# Nanobody binding to the head-to-tail stopper

The nanobody covers a surface of the head-to-tail stopper where an acidic, aromatic stretch near the N-terminus meets several strands and their adjoining loops. All structures and outcomes here come from a structural model, so they are plausible predictions that no measurement has confirmed.

Target sequence: MAELIDEEFADWMEPVHVRTRVGEGAWGSTYSDEVEVTCNWAFANRVAQSSDGSTITSSTQITAGARYRSTFTEGSLVTLPDDPHEYKVIEVRTWPGADSQVEVFLV

Starting nanobody: EVQLVESGGGLVQPGRSLTLSCAASGSISDVDAMGWYRQAPGKQRELVAAIQAGKIKYADSVKGRFTISRDNAKNSIYLQMNSLRPEDTALYYCARFLPLGFRPDYWGQGTQVTVSS

Modelled complex:
Amino acid sequence: MAELIDEEFADWMEPVHVRTRVGEGAWGSTYSDEVEVTCNWAFANRVAQSSDGSTITSSTQITAGARYRSTFTEGSLVTLPDDPHEYKVIEVRTWPGADSQVEVFLV
Amino acid sequence: EVQLVESGGGLVQPGRSLTLSCAASGSISDVDAMGWYRQAPGKQRELVAAIQAGKIKYADSVKGRFTISRDNAKNSIYLQMNSLRPEDTALYYCARFLPLGFRPDYWGQGTQVTVSS
């Protein structure tokens, strides 16, 4: 997995912090301890689809190494650098033939 | 499937300029990373320039001489190459990454640039 990201682009990557949604209890979602993920992200309005089939406009997307697919479960909470807003993952998209990365849609 | 078509290569004298163009068959957006790579005979393919969401990077060997730009309305990127040197002689490839991607996923066929007297 160490060679999934071209080192010439490492300077475009930034740390984000994730609390992975790991379950659902009677009092709402349960989350993992916070972890740091070095990834690329950008503000852009793009259409995403949640697991219930509803269409949501995502304001922000992350691209991360494919090893983080299970880190960004739907409903996980994400904090971006220098941004006080706590984002929620609404879709994680994978691409055929592109096992090196996943695309994460936030609101 | 994305197709990338490069144009603008040719034979030029040292010190002259060329502009390379790359047209993509599908829509491109600011989150799509795109770039130019080159491969000289006997050498590995190397990054020349890349652009994504307002971020631009250049190989050290071309900084100050080459400029990458993007025109989303034309689904195209460009490489303005000024002050060309014989060492810039190579096959130049347009590349596209997956959205916010870290390495190229799609390649064009390349356009030859030859800089010689």

Numbering runs sequentially along each chain, not by an antibody scheme. Each variant changes the parent sequence, meaning the best nanobody so far.

## CDR3 and CDR2 around target Asn40

The first variant changes glycine 101 to alanine and phenylalanine 102 to histidine in CDR3, and predicted binding stays about the same. His102 lies against target Asp6, whereas the phenylalanine touched target Ile5, Met13 and Asn40. The nanobody shifts, trading several hydrogen bonds for new packing and a salt bridge, which may balance out. Neither change is kept.

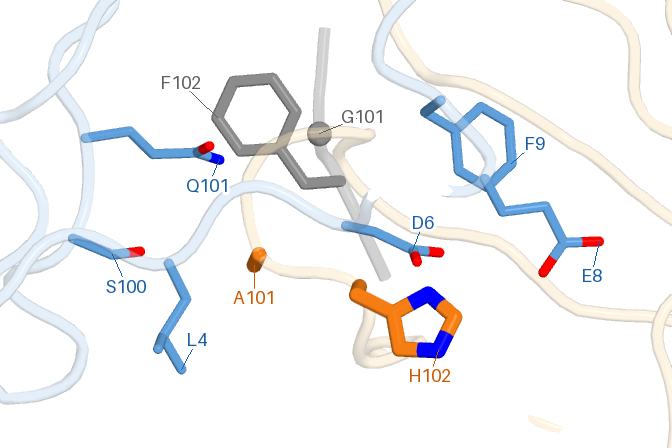
Glycine 101 to alanine and phenylalanine 102 to histidine, with the parent overlaid on the new pose, old side chains gray, new ones orange and target residues, including Asp6 and Gln101, blue. Here and below, any dashes link polar atoms that lie close in one sampled model; only those that persist from model to model count as bonds in the text.

Changing lysine 55 to valine in CDR2 is predicted to impair binding. The lysine rests on target Trp12 and hydrogen-bonds to its backbone and to target Asn40. A short, nonpolar side chain cannot make those bonds, which may be why the model finds no reliable pose.

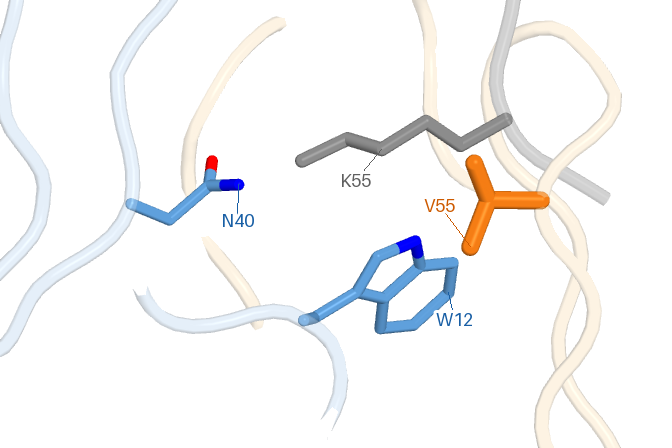
Lysine 55 to valine, beside target Trp12 and Asn40.

The calculation disfavors glutamine 52 to leucine in CDR2 combined with leucine 100 to asparagine in CDR3. In the parent sequence, Gln52 hydrogen-bonds to target Asn40, while Leu100 lies against target strand residues including Trp41 and Ala42. The variant cannot be placed with confidence, and either reversal of polarity could be responsible.

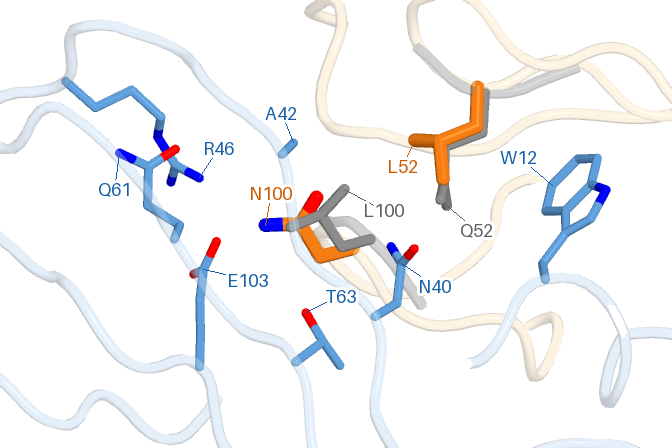
Glutamine 52 to leucine and leucine 100 to asparagine, near target Trp12, Asn40 and Ala42.

Changing leucine 98 to asparagine in CDR3 is predicted to improve binding greatly. The leucine sat against target Trp95 and Ala98, whereas the asparagine only grazes target Gln101. The pose shifts: binder Lys55 exchanges its earlier hydrogen bonds for a salt bridge with target Glu14 and a bond to the backbone of target Trp41. The benefit probably comes from this rearrangement, and the variant becomes the parent sequence.

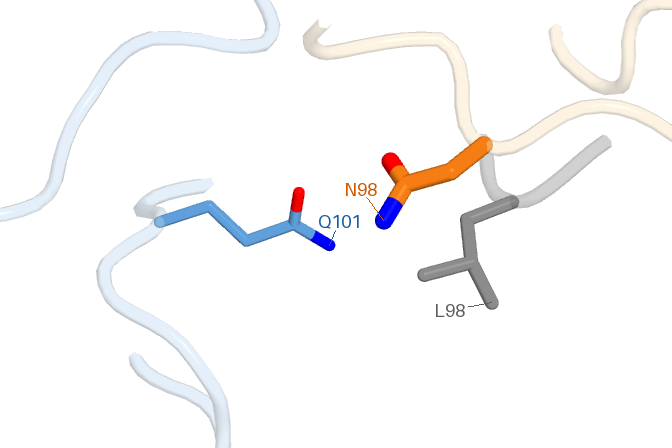
Leucine 98 to asparagine near target Gln101, with the earlier binder overlaid on the new pose.

## CDR3 along the target's N-terminal stretch

With arginine 103 changed to tyrosine, the nanobody underperforms badly in silico. The arginine hydrogen-bonds to the backbone of target Leu4, while the tyrosine finds no lasting partner. Losing a positive charge near this acidic stretch may add to the cost.

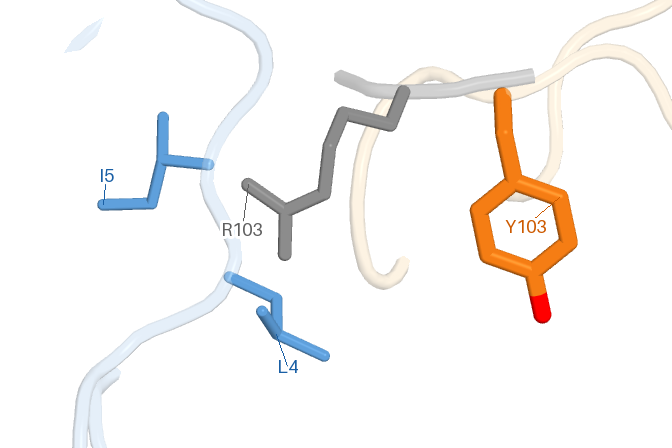
Arginine 103 to tyrosine, beside target Leu4 and Ile5.

Valine 31 to isoleucine in CDR1, together with glycine 101 to threonine, is predicted to destabilize the complex. Binder residue 31 moves from target Ala42 to target Gln61 and Glu103. Thr101 keeps the glycine's backbone hydrogen bond with target Asp6 and adds contact with target Leu4. These contacts do not clearly explain the decline.

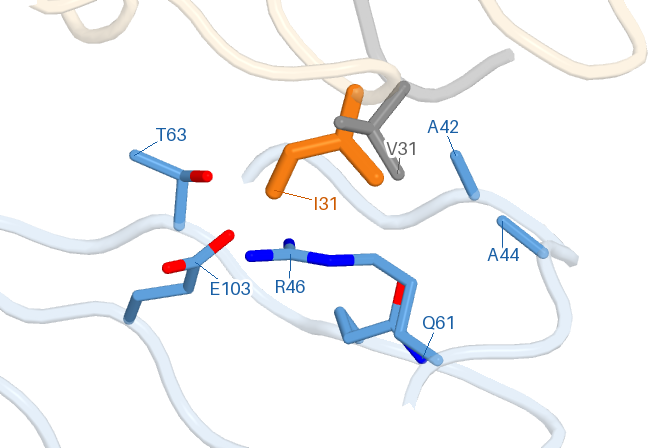
Valine 31 to isoleucine, among target Ala42, Gln61 and Glu103.

Pairing leucine 100 to tyrosine with phenylalanine 102 to lysine is disfavored by the calculation. The pose shifts, though Tyr100 still touches target Ala64 and Gly65. The phenylalanine nestled among target Phe9, Trp12, Met13 and Asn40, but the lysine holds no steady contact. Vacating that largely hydrophobic patch is a plausible cost, although neither change is tested alone.

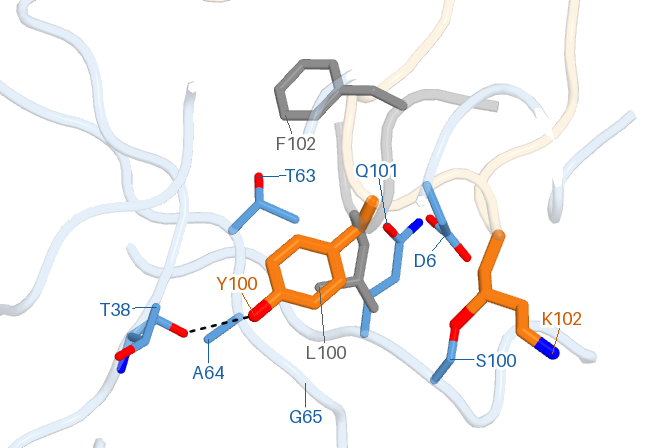
Leucine 100 to tyrosine and phenylalanine 102 to lysine, near target Asp6, Thr63, Ala64 and Gly65.

## CDR2 and CDR1 against the target's strand and helix

Isoleucine 51 to tryptophan and alanine 53 to glycine, both in CDR2, are together predicted to stabilize the complex. Binder residue 51 only brushes target Trp12 before and after, while Gly53 gains a backbone-to-backbone hydrogen bond with target Phe43. Removing a methyl group may let the loop approach the strand, but the two changes' effects cannot be separated. Both enter the parent sequence.

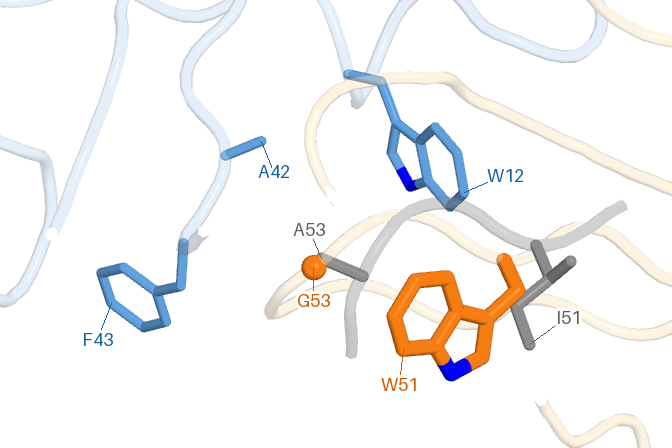
Isoleucine 51 to tryptophan and alanine 53 to glycine, with target Trp12, Ala42 and Phe43.

The calculation strongly disfavors valine 31 to isoleucine combined with lysine 55 to arginine. In the parent sequence, Val31 touches target Arg46, and Lys55 bonds to the backbones of target Trp12 and Trp41 while pairing with target Glu14. Both changes are conservative, yet no dependable pose emerges.

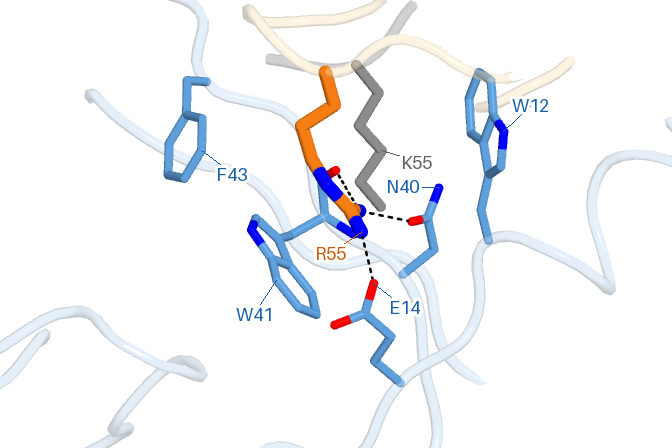
Lysine 55 to arginine, among target Trp12, Glu14, Trp41 and Phe43.

Glycine 54 to leucine in CDR2, with asparagine 98 to serine in CDR3, is predicted to impair binding severely. The glycine only skims target Trp41 and Phe43, and the asparagine target Gln101, so lost contacts explain little. The variant's placement is uncertain; leucine might crowd the strand or strain the CDR2 turn.

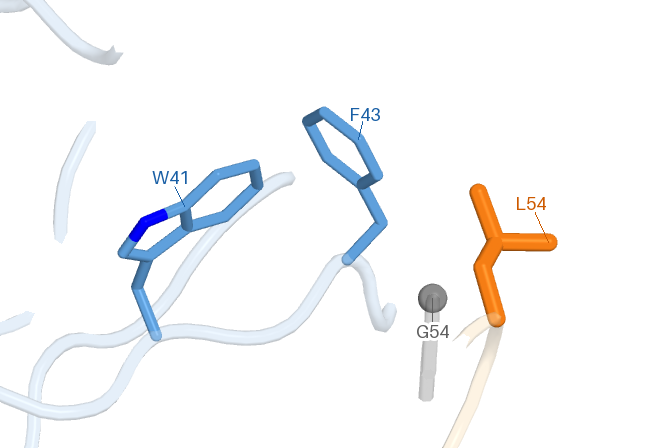
Glycine 54 to leucine, beside target Trp41 and Phe43.

A CDR1 variant, serine 29 to tyrosine with aspartate 30 to valine, underperforms by a wide margin in silico. The serine's light touch on target Arg46 and the aspartate's contact with target Ala44 both disappear. The pose shifts and binder Gly53 loses its bond to target Phe43, suggesting that CDR1 helps hold CDR2 in position.

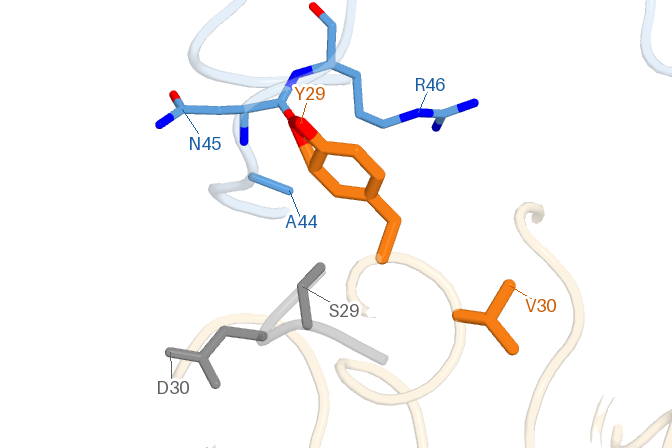
Serine 29 to tyrosine and aspartate 30 to valine near target Ala44 and Arg46, with the parent overlaid on the new pose.

On its own, lysine 55 to arginine is predicted to destabilize the complex greatly. The model again settles on no trustworthy pose, so this change could account for the earlier paired result. Charge alone seems insufficient: lysine's compact amino group may fit between target Glu14 and the backbones of target Trp12 and Trp41 where a broad guanidinium cannot.

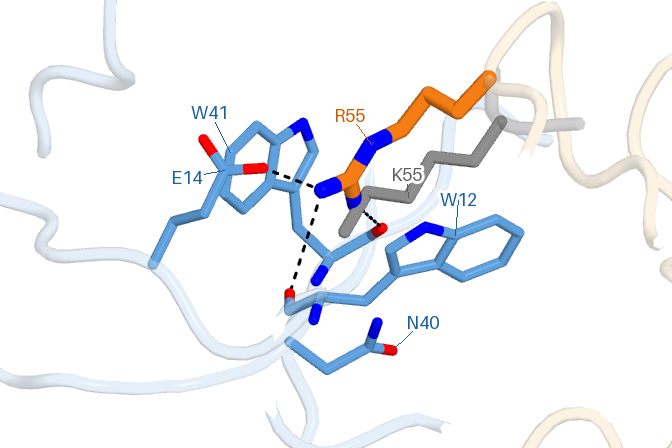
Lysine 55 to arginine, with target Trp12, Glu14, Asn40 and Trp41.

Serine 29 to glycine in CDR1 plus lysine 57 to phenylalanine in CDR2 is heavily disfavored by the calculation. The serine makes little contact, but the lysine forms a salt bridge with target Asp11, bonds to the backbone of target Glu8 and lies along target Phe9 and Trp12. Phenylalanine can supply neither polar interaction, which may contribute to the unresolved pose.

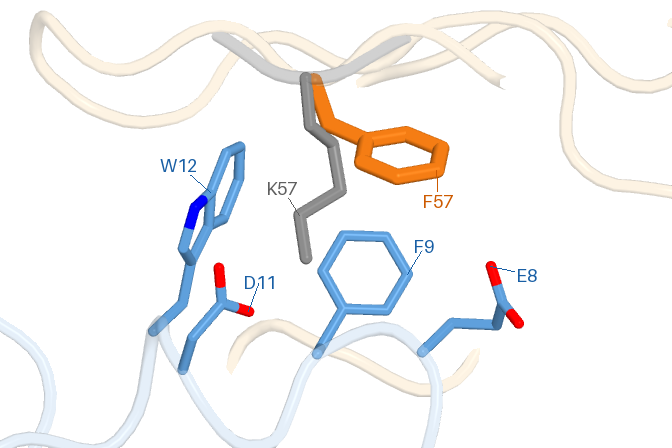
Lysine 57 to phenylalanine near target Glu8, Phe9, Asp11 and Trp12, with the variant overlaid on the parent's pose.

Changing glutamine 52 to tyrosine and glycine 53 to lysine is predicted to impair binding sharply. The glutamine fits against target Trp12 and Ala42 and bonds to target Asn40, while the glycine pairs with the backbone of target Phe43. No confident placement results, perhaps because larger side chains lack room so near the strand.

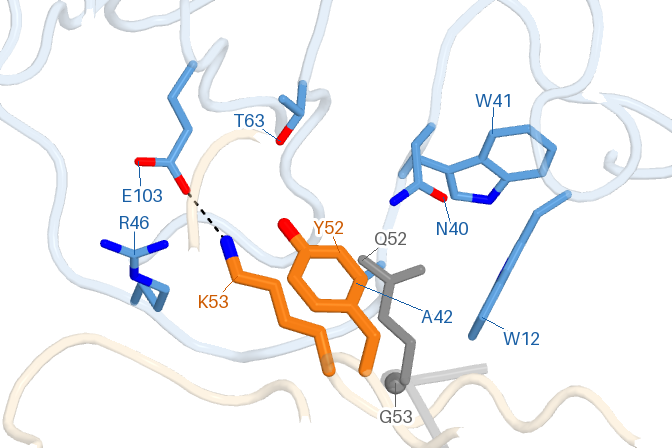
Glutamine 52 to tyrosine and glycine 53 to lysine, near target Trp12, Asn40 and Ala42.

## Contacts at target Phe9, Thr63 and Arg46

Phenylalanine 97 to tryptophan in CDR3 leaves predicted binding essentially unchanged. Either ring rests on target Phe9, and the backbone bond with target Asp6 passes from binder Gly101 to binder Phe102. The site appears to accept both aromatics, and the parent sequence stays as it is.

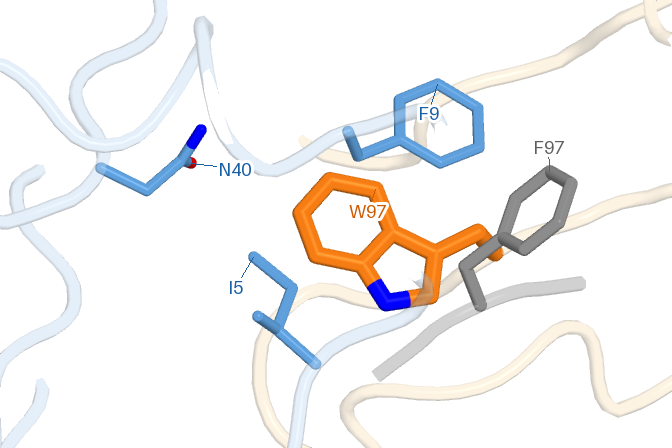
Phenylalanine 97 to tryptophan, with target Ile5, Phe9 and Asn40.

Alanine 50 to glycine in CDR2, with proline 99 to aspartate in CDR3, greatly underperforms in silico. The alanine touches target Phe9 and Trp12, and the proline target Asn40 and Thr63. Both changes remove nonpolar surface and loosen the backbone, which could explain why the model cannot seat this variant reliably.

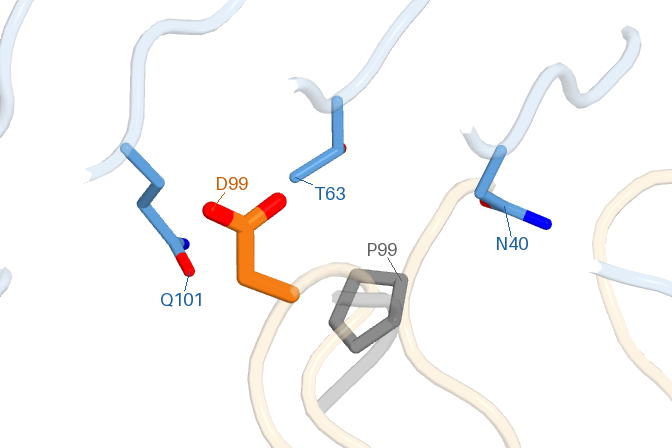
Proline 99 to aspartate near target Asn40, Thr63 and Gln101, with the variant overlaid on the parent's pose.

The calculation favors valine 31 to serine in CDR1 combined with phenylalanine 97 to tryptophan. Where valine merely leaned on target Arg46, the serine hydrogen-bonds to it, and Trp97 keeps the contact with target Phe9. Since the tryptophan alone makes little difference, the serine probably supplies the gain. Both changes are carried forward.

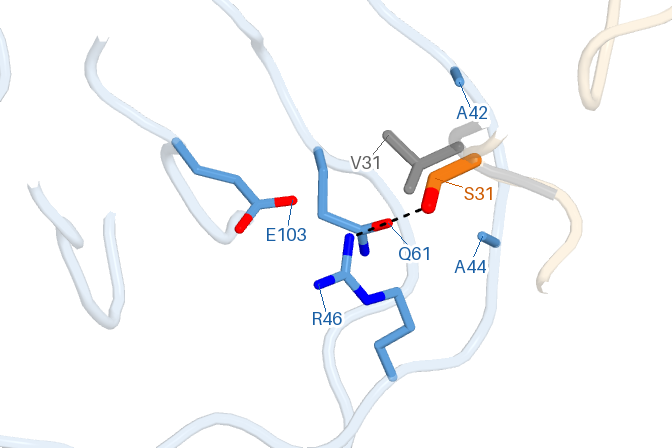
Valine 31 to serine, near target Ala42, Ala44 and Arg46.

In CDR3, proline 99 to asparagine with arginine 103 to serine is predicted to destabilize the complex substantially. The proline sits against target Asn40 and Thr63, while the arginine has no persistent contact in this parent sequence. The variant's pose is uncertain, and the loss of either the rigid ring or the positive charge could matter.

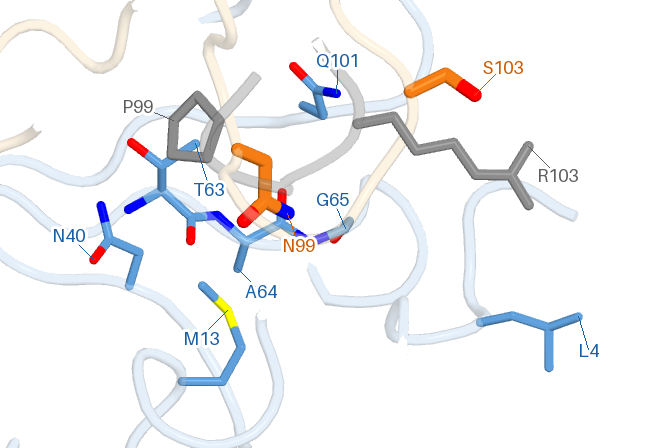
Proline 99 to asparagine and arginine 103 to serine, near target Leu4, Asn40 and Thr63.

## The whole interface

The best design carries valine 31 to serine, isoleucine 51 to tryptophan, alanine 53 to glycine, phenylalanine 97 to tryptophan and leucine 98 to asparagine. It far outperforms the starting nanobody in silico, and its interface is predicted with confidence.

Final nanobody: EVQLVESGGGLVQPGRSLTLSCAASGSISDSDAMGWYRQAPGKQRELVAAWQGGKIKYADSVKGRFTISRDNAKNSIYLQMNSLRPEDTALYYCARWNPLGFRPDYWGQGTQVTVSS

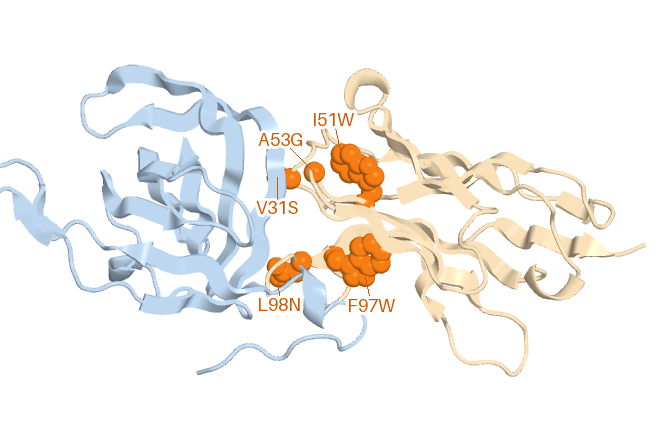
The whole final complex, with the target pale blue, the binder pale orange and side chains that differ from the start as orange spheres.

The predictions favor a CDR2 that lies close to the target's strand and helix. It has glycines at 53 and 54, Gln52 bonding to target Asn40, and lysines at 55 and 57 pairing with target Glu14 and Asp11 respectively. Target Phe9 and Trp12 suit nonpolar cover from binder Ala50 and Phe102, with either phenylalanine or tryptophan at binder position 97. In CDR3, the model prefers asparagine to leucine at 98 and retains Pro99, Leu100, Gly101 and Arg103. In CDR1, it favors Asp30 against target Ala44 and a small hydrogen-bonding residue at 31 facing target Arg46.

The clearest changes to avoid, according to the predictions, are valine or arginine at binder position 55 and tyrosine at 103. Paired changes also argue, less directly, against added bulk at binder positions 52 to 54, a charge at 102 and the loss of Pro99.